A lone tyrosine sits in a largely helical patch on 7,8-dihydroneopterin aldolase from Alphaproteobacteria, with small alanines and acidic residues along its own helix and lysines on a neighbouring one. This patch was the site for a nanobody design. All structures and changes in binding described here were predicted by computation, and none was measured.

Target sequence: MGMGLNFANADKNERHVFIHGMKLKASIGIFDHEKARKQMIIIDVDLVVDDVPHDDDIENVVNYKLIVEDIEAYVEAGHVLLVEAMAEKIADICLKDEKVKRALVKIEKPEAFIHVGGVGVAVERCRD

Starting nanobody: QVQLQESGGGSVQAGGSLKLSCAASGRDSNVPAMGWFRQAPGQDREFVATIRGNRRTTYADSVKGRFTISRDNAKNTGYLQMNSLKPEDTAVYYCAARDAGSSTDESAFDYWGQGTQVTVSS

Folding the sequences together gives this model.
């Protein structure tokens, strides 16, 4: 689910920033075995940001290291019942950076079914 | 919406200890960061300590070595163990939480409790 963010629009002065393949052990799901044991999740984040001149200055660009750290803090903070809720919260976290216009967050549970590579959700949030 | 409720305030003699608790409830109560601020009469609210979901901590210099912040993620509850209390620690202590960032400025915190009074007598 990257079609909506694969092409940051140069006509709108947009830049694509991404965090892909972020693997964490998460307490997530509605089933008793999921509440009892953490499982692997894979998080992909795609951000559309304002393509302002950066002048080679870190203060002028989105700091994806901080976003990674915020995601880690959230995922480790407790149990989440729905992958949808987790993805929505992660998108909201990304949008706290004023430079972020859109956030697409995909969460995959690769261990959910033995015959399936993974199941999950992708959500998109926009700033106005 | 996250609601924060402090408890554990009270009066103690200088050199004593108190433990404050902050229970988070409501939707999204598994907050990424919890912290404590305090406000003495006539003073600005000042940062005390924060703890993240991965238990990474930050302390104000004035409390370092005397206060310990912790959290129980299963209970959505944070704690502030205050040891070696001094009269200048007298203040209303506020639990606060935020969704993102690492700033210790009060404007970076999204959710606030009502406050609990701590009084340290000499």
């Amino acid at each position: 689910m990257g079609m909506g963010l694969n092409f940051a629009n140069a006509d709108k002065n947009e830049r694509h920033v991404f965090i892909h393949g972020m693997k964490l052990k998460a307490s997530i799901g509605i089933f008793d075995h999921e509440k009892a044991r953490k499982q692997m999740i894979i998080i992909d984040v795609d951000l559309v940001v304002d393509d302002v001149p950066h002048d080679d200055d870190i203060e002028n660009v989105v700091n994806y290291k901080l976003i990674v750290e915020d995601i880690e803090a959230y995922v480790e903070a407790g149990h989440v019942l729905l992958v949808e809720a987790m993805a929505e919260k992660i998108a909201d976290i990304c949008l706290k950076d004023e430079k972020v216009k859109r956030a697409l967050v995909k969460i995959e549970k690769p261990e959910a079914f033995i015959h399936v590579g993974g199941v999950g959700v992708a959500v998109e949030r926009c700033r106005d | 919406q996250v609601q924060l409720q402090e408890s554990g305030g009270g009066s103690v003699q200088a050199g004593g200890s108190l433990k404050l608790s902050c229970a988070a409830s409501g939707r999204d109560s598994n907050v990424p960061a919890m912290g404590w601020f305090r406000q003495a009469p006539g003073q600005d609210r000042e940062f005390v300590a924060t703890i993240r979901g991965n238990r990474r901590t930050t302390y104000a210099d004035s409390v370092k070595g005397r206060f310990t912040i912790s959290r129980d993620n299963a209970k959505n509850t944070g704690y502030l163990q205050m040891n070696s209390l001094k009269p200048e620690d007298t203040a209303v202590y506020y639990c606060a939480a935020r969704d993102a960032g690492s700033s210790t400025d009060e404007s970076a915190f999204d959710y606030w409790g009502q406050g609990t009074q701590v009084t340290v007598s000499s």

Residues are numbered sequentially along each chain, not by an antibody scheme. Each mutation was made in the nanobody and compared with the reference, the best design up to that point.

## Mutant 1: Arg52Trp

Scored Arg52Trp. Verdict: a predicted loss. In the reference, Arg52 of CDR2 formed a salt bridge with the target's Asp70, hydrogen-bonded to the backbone of Glu69 and rested against Ala73. The mutant could not be placed reliably on the target. A rigid, neutral indole probably could not replace a long cation on this acidic helix.

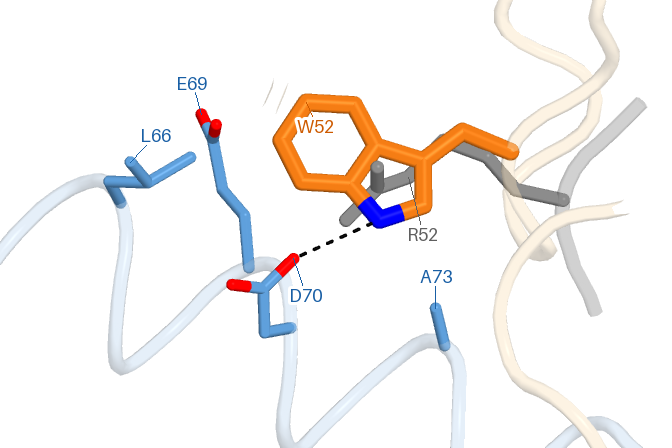
Arg52Trp beside target Leu66, Glu69, Asp70 and Ala73, with the old side chain gray, the new one orange and the target's residues blue. Here and below, any dashes link polar atoms that lie close in one sampled model; the description keeps to bonds found in a majority of the models.

## Mutant 2: Arg52His

Relative to the reference, Arg52His made the nanobody a far poorer predicted binder. Again no dependable complex emerged. Histidine is shorter than arginine and mostly uncharged at neutral pH, so it likely offered neither the reach nor the charge to pair with the target's Asp70.

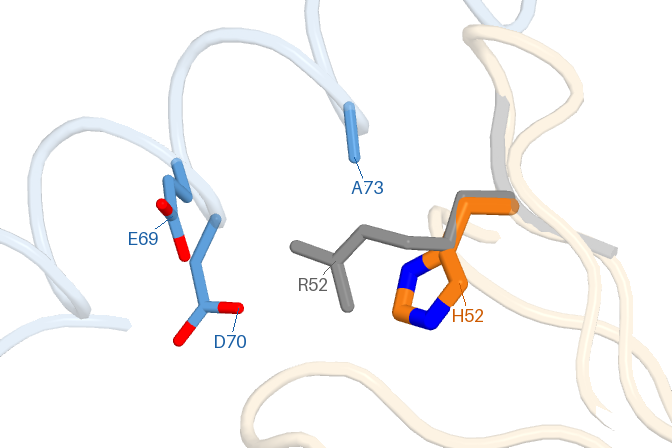
Arg52His with target Glu69, Asp70 and Ala73.

## Mutant 3: Gly53Leu

Gly53Leu seemed to hurt predicted binding badly. Gly53, in CDR2, had only grazed the target's Ala73, Glu76 and Ala77, and with leucine the binding arrangement became uncertain. The loop may have passed too close to the helix to fit a side chain, or needed a backbone shape that glycine adopts easily.

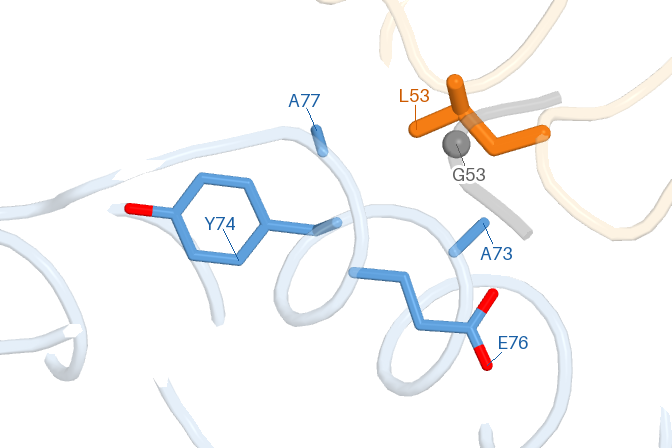
Gly53Leu with target Ala73, Tyr74, Glu76 and Ala77.

## Mutant 4: Asp99Glu

In the presence of Asp99Glu, modelled binding appeared greatly diminished. Asp99 of CDR3 had lain against the target's Lys89 and Lys96, forming a salt bridge with Lys89. Glutamate kept the charge and added just a methylene, yet gave no trustworthy pose. Negative charge alone was evidently insufficient, and side-chain geometry probably mattered.

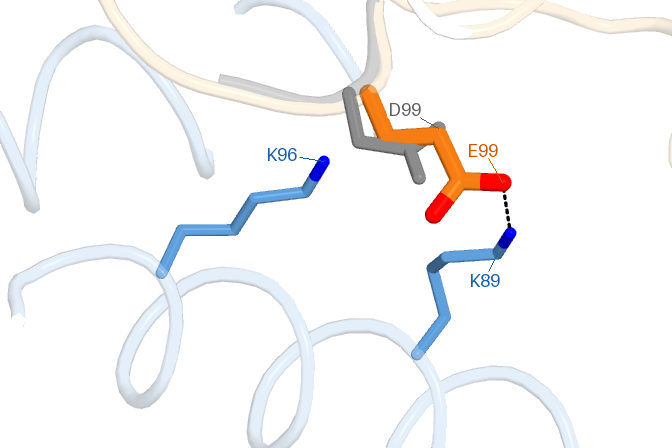
Asp99Glu with target Lys89 and Lys96.

## Mutant 5: Tyr111Leu

Tyr111Leu was scored as a predicted gain. Tyr111, at the end of CDR3, had just brushed the target's Lys89, and leucine made no lasting contact with the target. Elsewhere, the nanobody's Asn30 gained a hydrogen bond to the backbone of target His79. The benefit may have come indirectly, from the loops settling differently, since the local contacts did not explain it. This mutant became the reference.

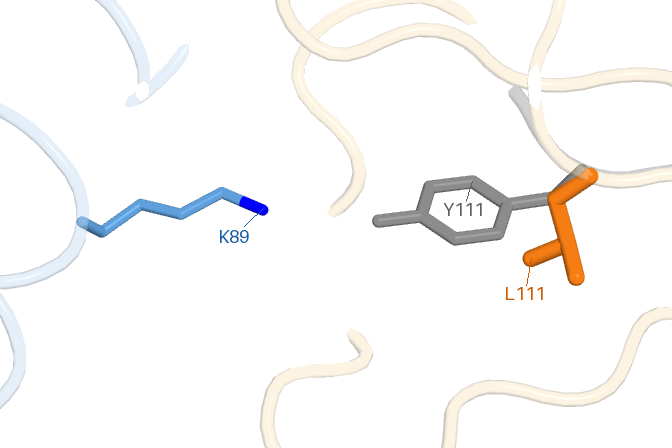
Tyr111Leu with target Lys89.

## Mutant 6: Asn30Leu

Against the new reference, Asn30Leu gave a poorer predicted binder. Asn30 of CDR1 had touched the target's Ala77 and Gly78 and hydrogen-bonded to the His79 backbone. Leucine kept the packing and extended it to Tyr74, but its side chain could not form that bond. In this background, the added nonpolar contact apparently did not repay the loss. The mutation was not kept.

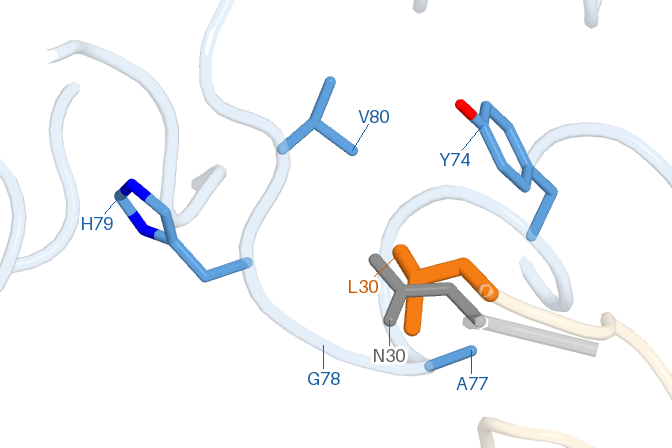
Asn30Leu with target Tyr74, Ala77, Gly78, His79 and Val80.

## Mutant 7: Asp99Leu

The comment on Asp99Leu was that it seemed to hurt predicted binding. The salt bridge to target Lys89 gave way to packing against Lys89, Asp92, Ile93 and Lys96. The nanobody's Ala100 also reached Ile93, while its Asn54 lost contact with Glu76. Leucine could therefore fit among the lysine stems and the isoleucine, but here that perhaps fell short of offsetting the lost charge pair and CDR2 contact.

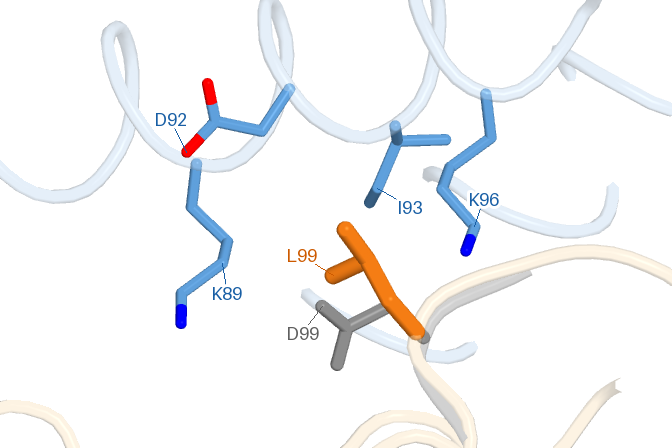
Asp99Leu with target Lys89, Asp92, Ile93 and Lys96.

## Mutant 8: Arg52Tyr

With Arg52Tyr present, predicted binding appeared sharply reduced. No credible complex replaced the one in which arginine had engaged the target's Glu69, Asp70 and Ala73. Tyrosine can donate a hydrogen bond but has no positive charge. Together with tryptophan and histidine, it suggested that a ring was a poor substitute for a flexible cation here.

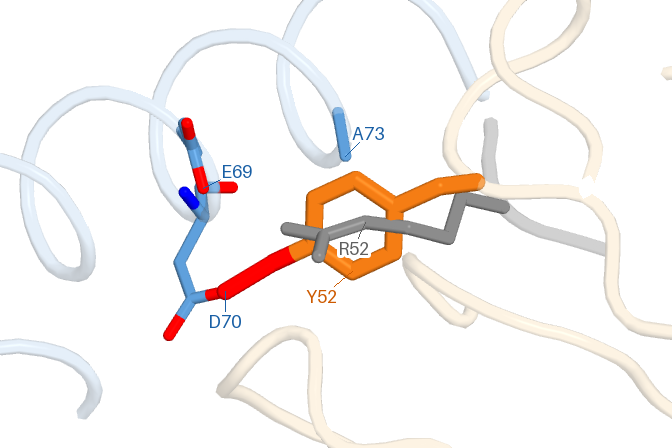
Arg52Tyr with target Glu69, Asp70 and Ala73.

## Mutant 9: Gly101Val

Scored Gly101Val. Verdict: a large predicted loss. Gly101 of CDR3 had hydrogen-bonded through its backbone to the target's Asp70, and the valine mutant found no reliable placement. Valine retains the backbone groups, so the likelier problem was that its branched side chain crowded the target or bent the loop away from the carboxylate.

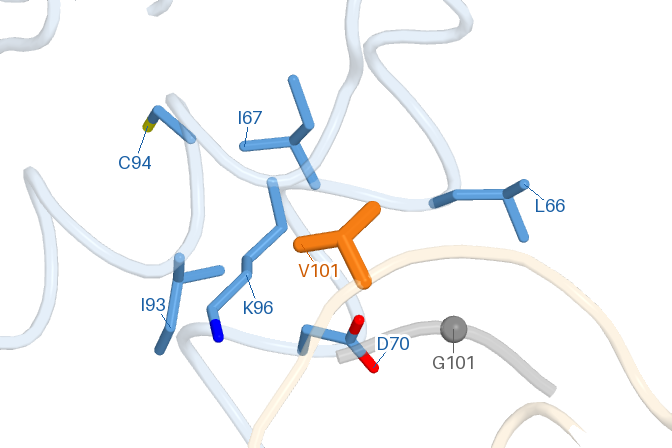
Gly101Val with target Leu66, Ile67, Asp70, Ile93, Cys94 and Lys96.

## Mutant 10: Asp99Ile

Compared with the reference, Asp99Ile made a much poorer binder in the prediction. It removed the acid that paired with target Lys89 and, unlike leucine, left the pose unresolved. Aspartate and leucine both branch at the gamma carbon, whereas isoleucine branches next to the backbone and glutamate farther out. That pattern hinted that position 99 was selective for shape.

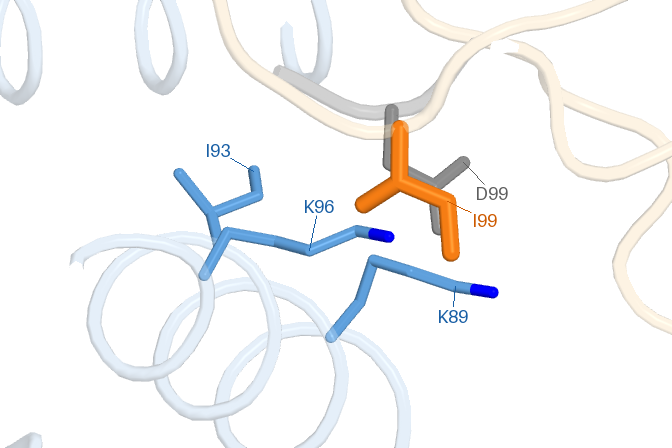
Asp99Ile with target Lys89, Ile93 and Lys96.

## Mutant 11: Asn30His

Asn30His looked harmful to computed binding. Histidine kept asparagine's contacts with the target's Ala77 and Gly78 and added Tyr74 and Val80, but the hydrogen bond to the His79 backbone disappeared. As with leucine on this same reference, wider packing did not seem to make up for that bond.

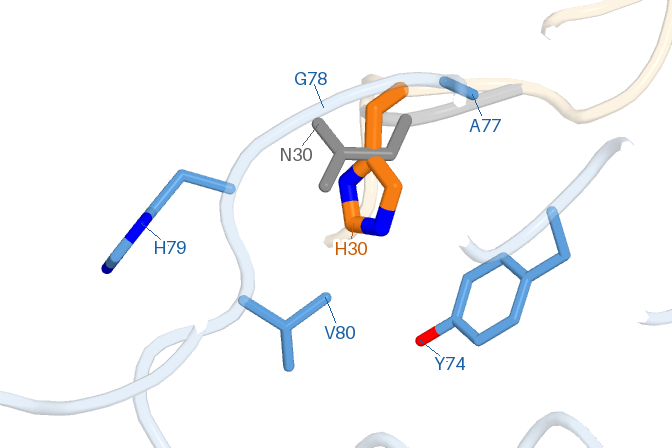
Asn30His with target Tyr74, Ala77, Gly78, His79 and Val80.

## Mutant 12: Arg56Tyr

In the presence of Arg56Tyr, modelled binding appeared diminished. Arg56 of CDR2 had formed a salt bridge with target Glu69, whereas tyrosine lay against Glu69 and hydrogen-bonded to Glu72. The rest of the loop adjusted: Arg52 paired with Glu69 but left Ala73, Arg55 paired with Glu72, and Asn54 traded packing on Glu76 for a backbone hydrogen bond. These contacts gave no clear reason for the decline, though removing a positive charge beside an acidic helix may have contributed.

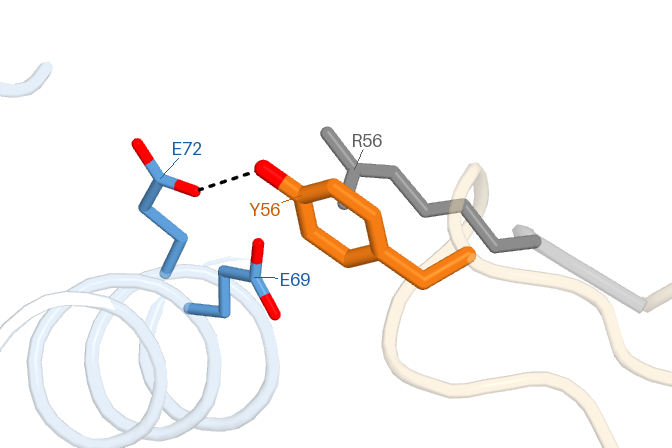
Arg56Tyr with target Glu69 and Glu72.

## Mutant 13: Pro32Gly/Gly53Gln/Asp110Tyr

Pro32Gly/Gly53Gln/Asp110Tyr was scored as a large predicted loss, and it yielded no dependable complex. In the reference, Pro32 of CDR1 had rested on the target's Ala73 and Tyr74, Gly53 had skimmed the same helix, and Asp110 of CDR3 had formed a salt bridge with Lys96. A looser CDR1, crowding in CDR2 and a lost charge pair were all plausible causes. The earlier Gly53Leu result cast suspicion on position 53, but the effects could not be separated.

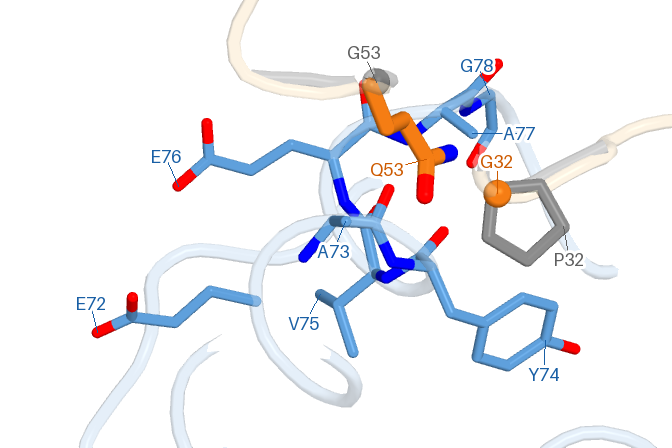
Gly53Gln and Pro32Gly, laid onto the reference's pose, with target Glu72, Ala73, Tyr74, Val75, Glu76, Ala77 and Gly78.

## Mutant 14: Asn54Leu/Asp99Leu/Ser102Asp

Relative to the reference, Asn54Leu/Asp99Leu/Ser102Asp made a better predicted binder. In CDR2, Leu54 kept asparagine's packing on target Glu76 and added a hydrogen bond from its own backbone. In CDR3, Leu99 again exchanged the salt bridge for packing on Lys89, Asp92, Ile93 and Lys96, and Asp102 touched Leu66, where serine had made no stable contact.

The nanobody's Asp28, in CDR1, gained a hydrogen bond to target Tyr74 and a backbone hydrogen bond to Lys89. Asn30 also reached Tyr74, while Arg52 left Ala73. Asp99Leu alone had been unfavorable, so its partners either outweighed it or changed its setting, and no single mutation could be credited. All three were carried into the new reference.

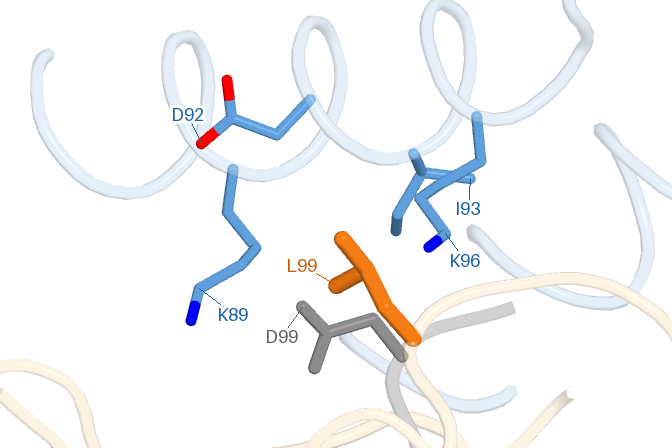
Asp99Leu with target Lys89, Asp92, Ile93 and Lys96.

## Mutant 15: Asn30Leu

Tried on this reference, Asn30Leu seemed to help predicted binding. Asn30 had been packing on the target's Tyr74, Ala77 and Gly78 and hydrogen-bonding to the backbones of Gly78 and His79. Leucine gave up those bonds, kept the packing and formed a hydrogen bond from its backbone to Lys89, while the nanobody's Asp28 lost its bond to Tyr74.

The same mutation had been unfavorable in mutant 6, where that bond to Lys89 was absent. The intervening mutations may have repositioned CDR1, or freed Lys89 from Asp99, enough for leucine to pay off. The mutation was kept.

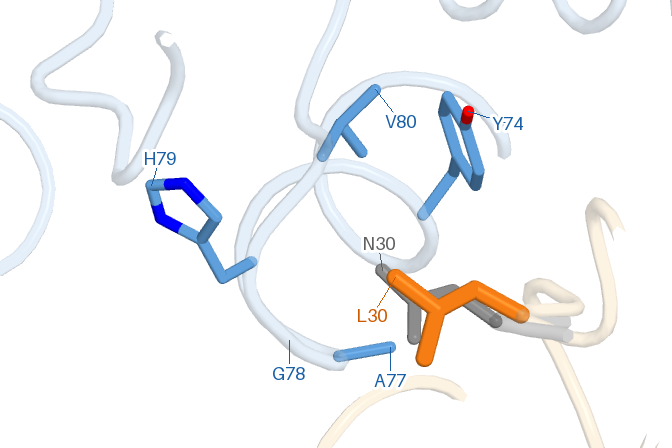
Asn30Leu with target Tyr74, Ala77, Gly78, His79 and Val80.

## The final design

The best design was mutant 15, carrying Asn30Leu/Asn54Leu/Asp99Leu/Ser102Asp/Tyr111Leu. It was predicted to bind far better than the starting nanobody, with a confidently modelled interface.

Final nanobody: QVQLQESGGGSVQAGGSLKLSCAASGRDSLVPAMGWFRQAPGQDREFVATIRGLRRTTYADSVKGRFTISRDNAKNTGYLQMNSLKPEDTAVYYCAARLAGDSTDESAFDLWGQGTQVTVSS

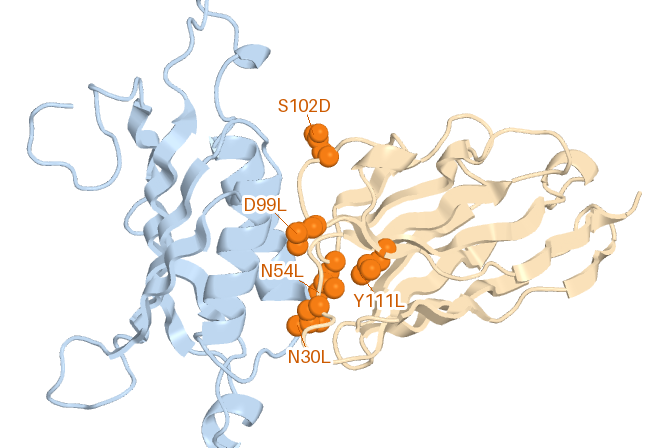
The whole final complex, with the target pale blue, the nanobody pale orange and the side chains that differ from the start as orange spheres.

## What the target wanted

Along the target's acidic helix, the predictions favored arginine at nanobody positions 52 and 56. Arg52 ended up paired with Glu69 and Asp70, and Arg56 lay against Glu69. They also favored glycine at 53 and 101, the latter bonding to Asp70 through its backbone. Leu54 and the untested framework residue Asn73 held target Glu76, and Asp102 touched Leu66.

Around the target's Tyr74, Ala77 and Ile93, the best model used nonpolar side chains: Leu30, Pro32, Leu99 and Ala100. The nanobody's Asp28 and Asp110 supplied negative charge for target Lys89 and Lys96, respectively, though neither was tested alone. Leucine was preferred to tyrosine at 111, without steady target contact.

The predictions argued against rings at 52 or 56, bulk at 53 or 101, and glutamate or isoleucine at 99. Leucine at 99 was favored only alongside Leu54 and Asp102, and leucine at 30 only once those three were present. Without that context, the polar Asn30 and Asp99 were preferred.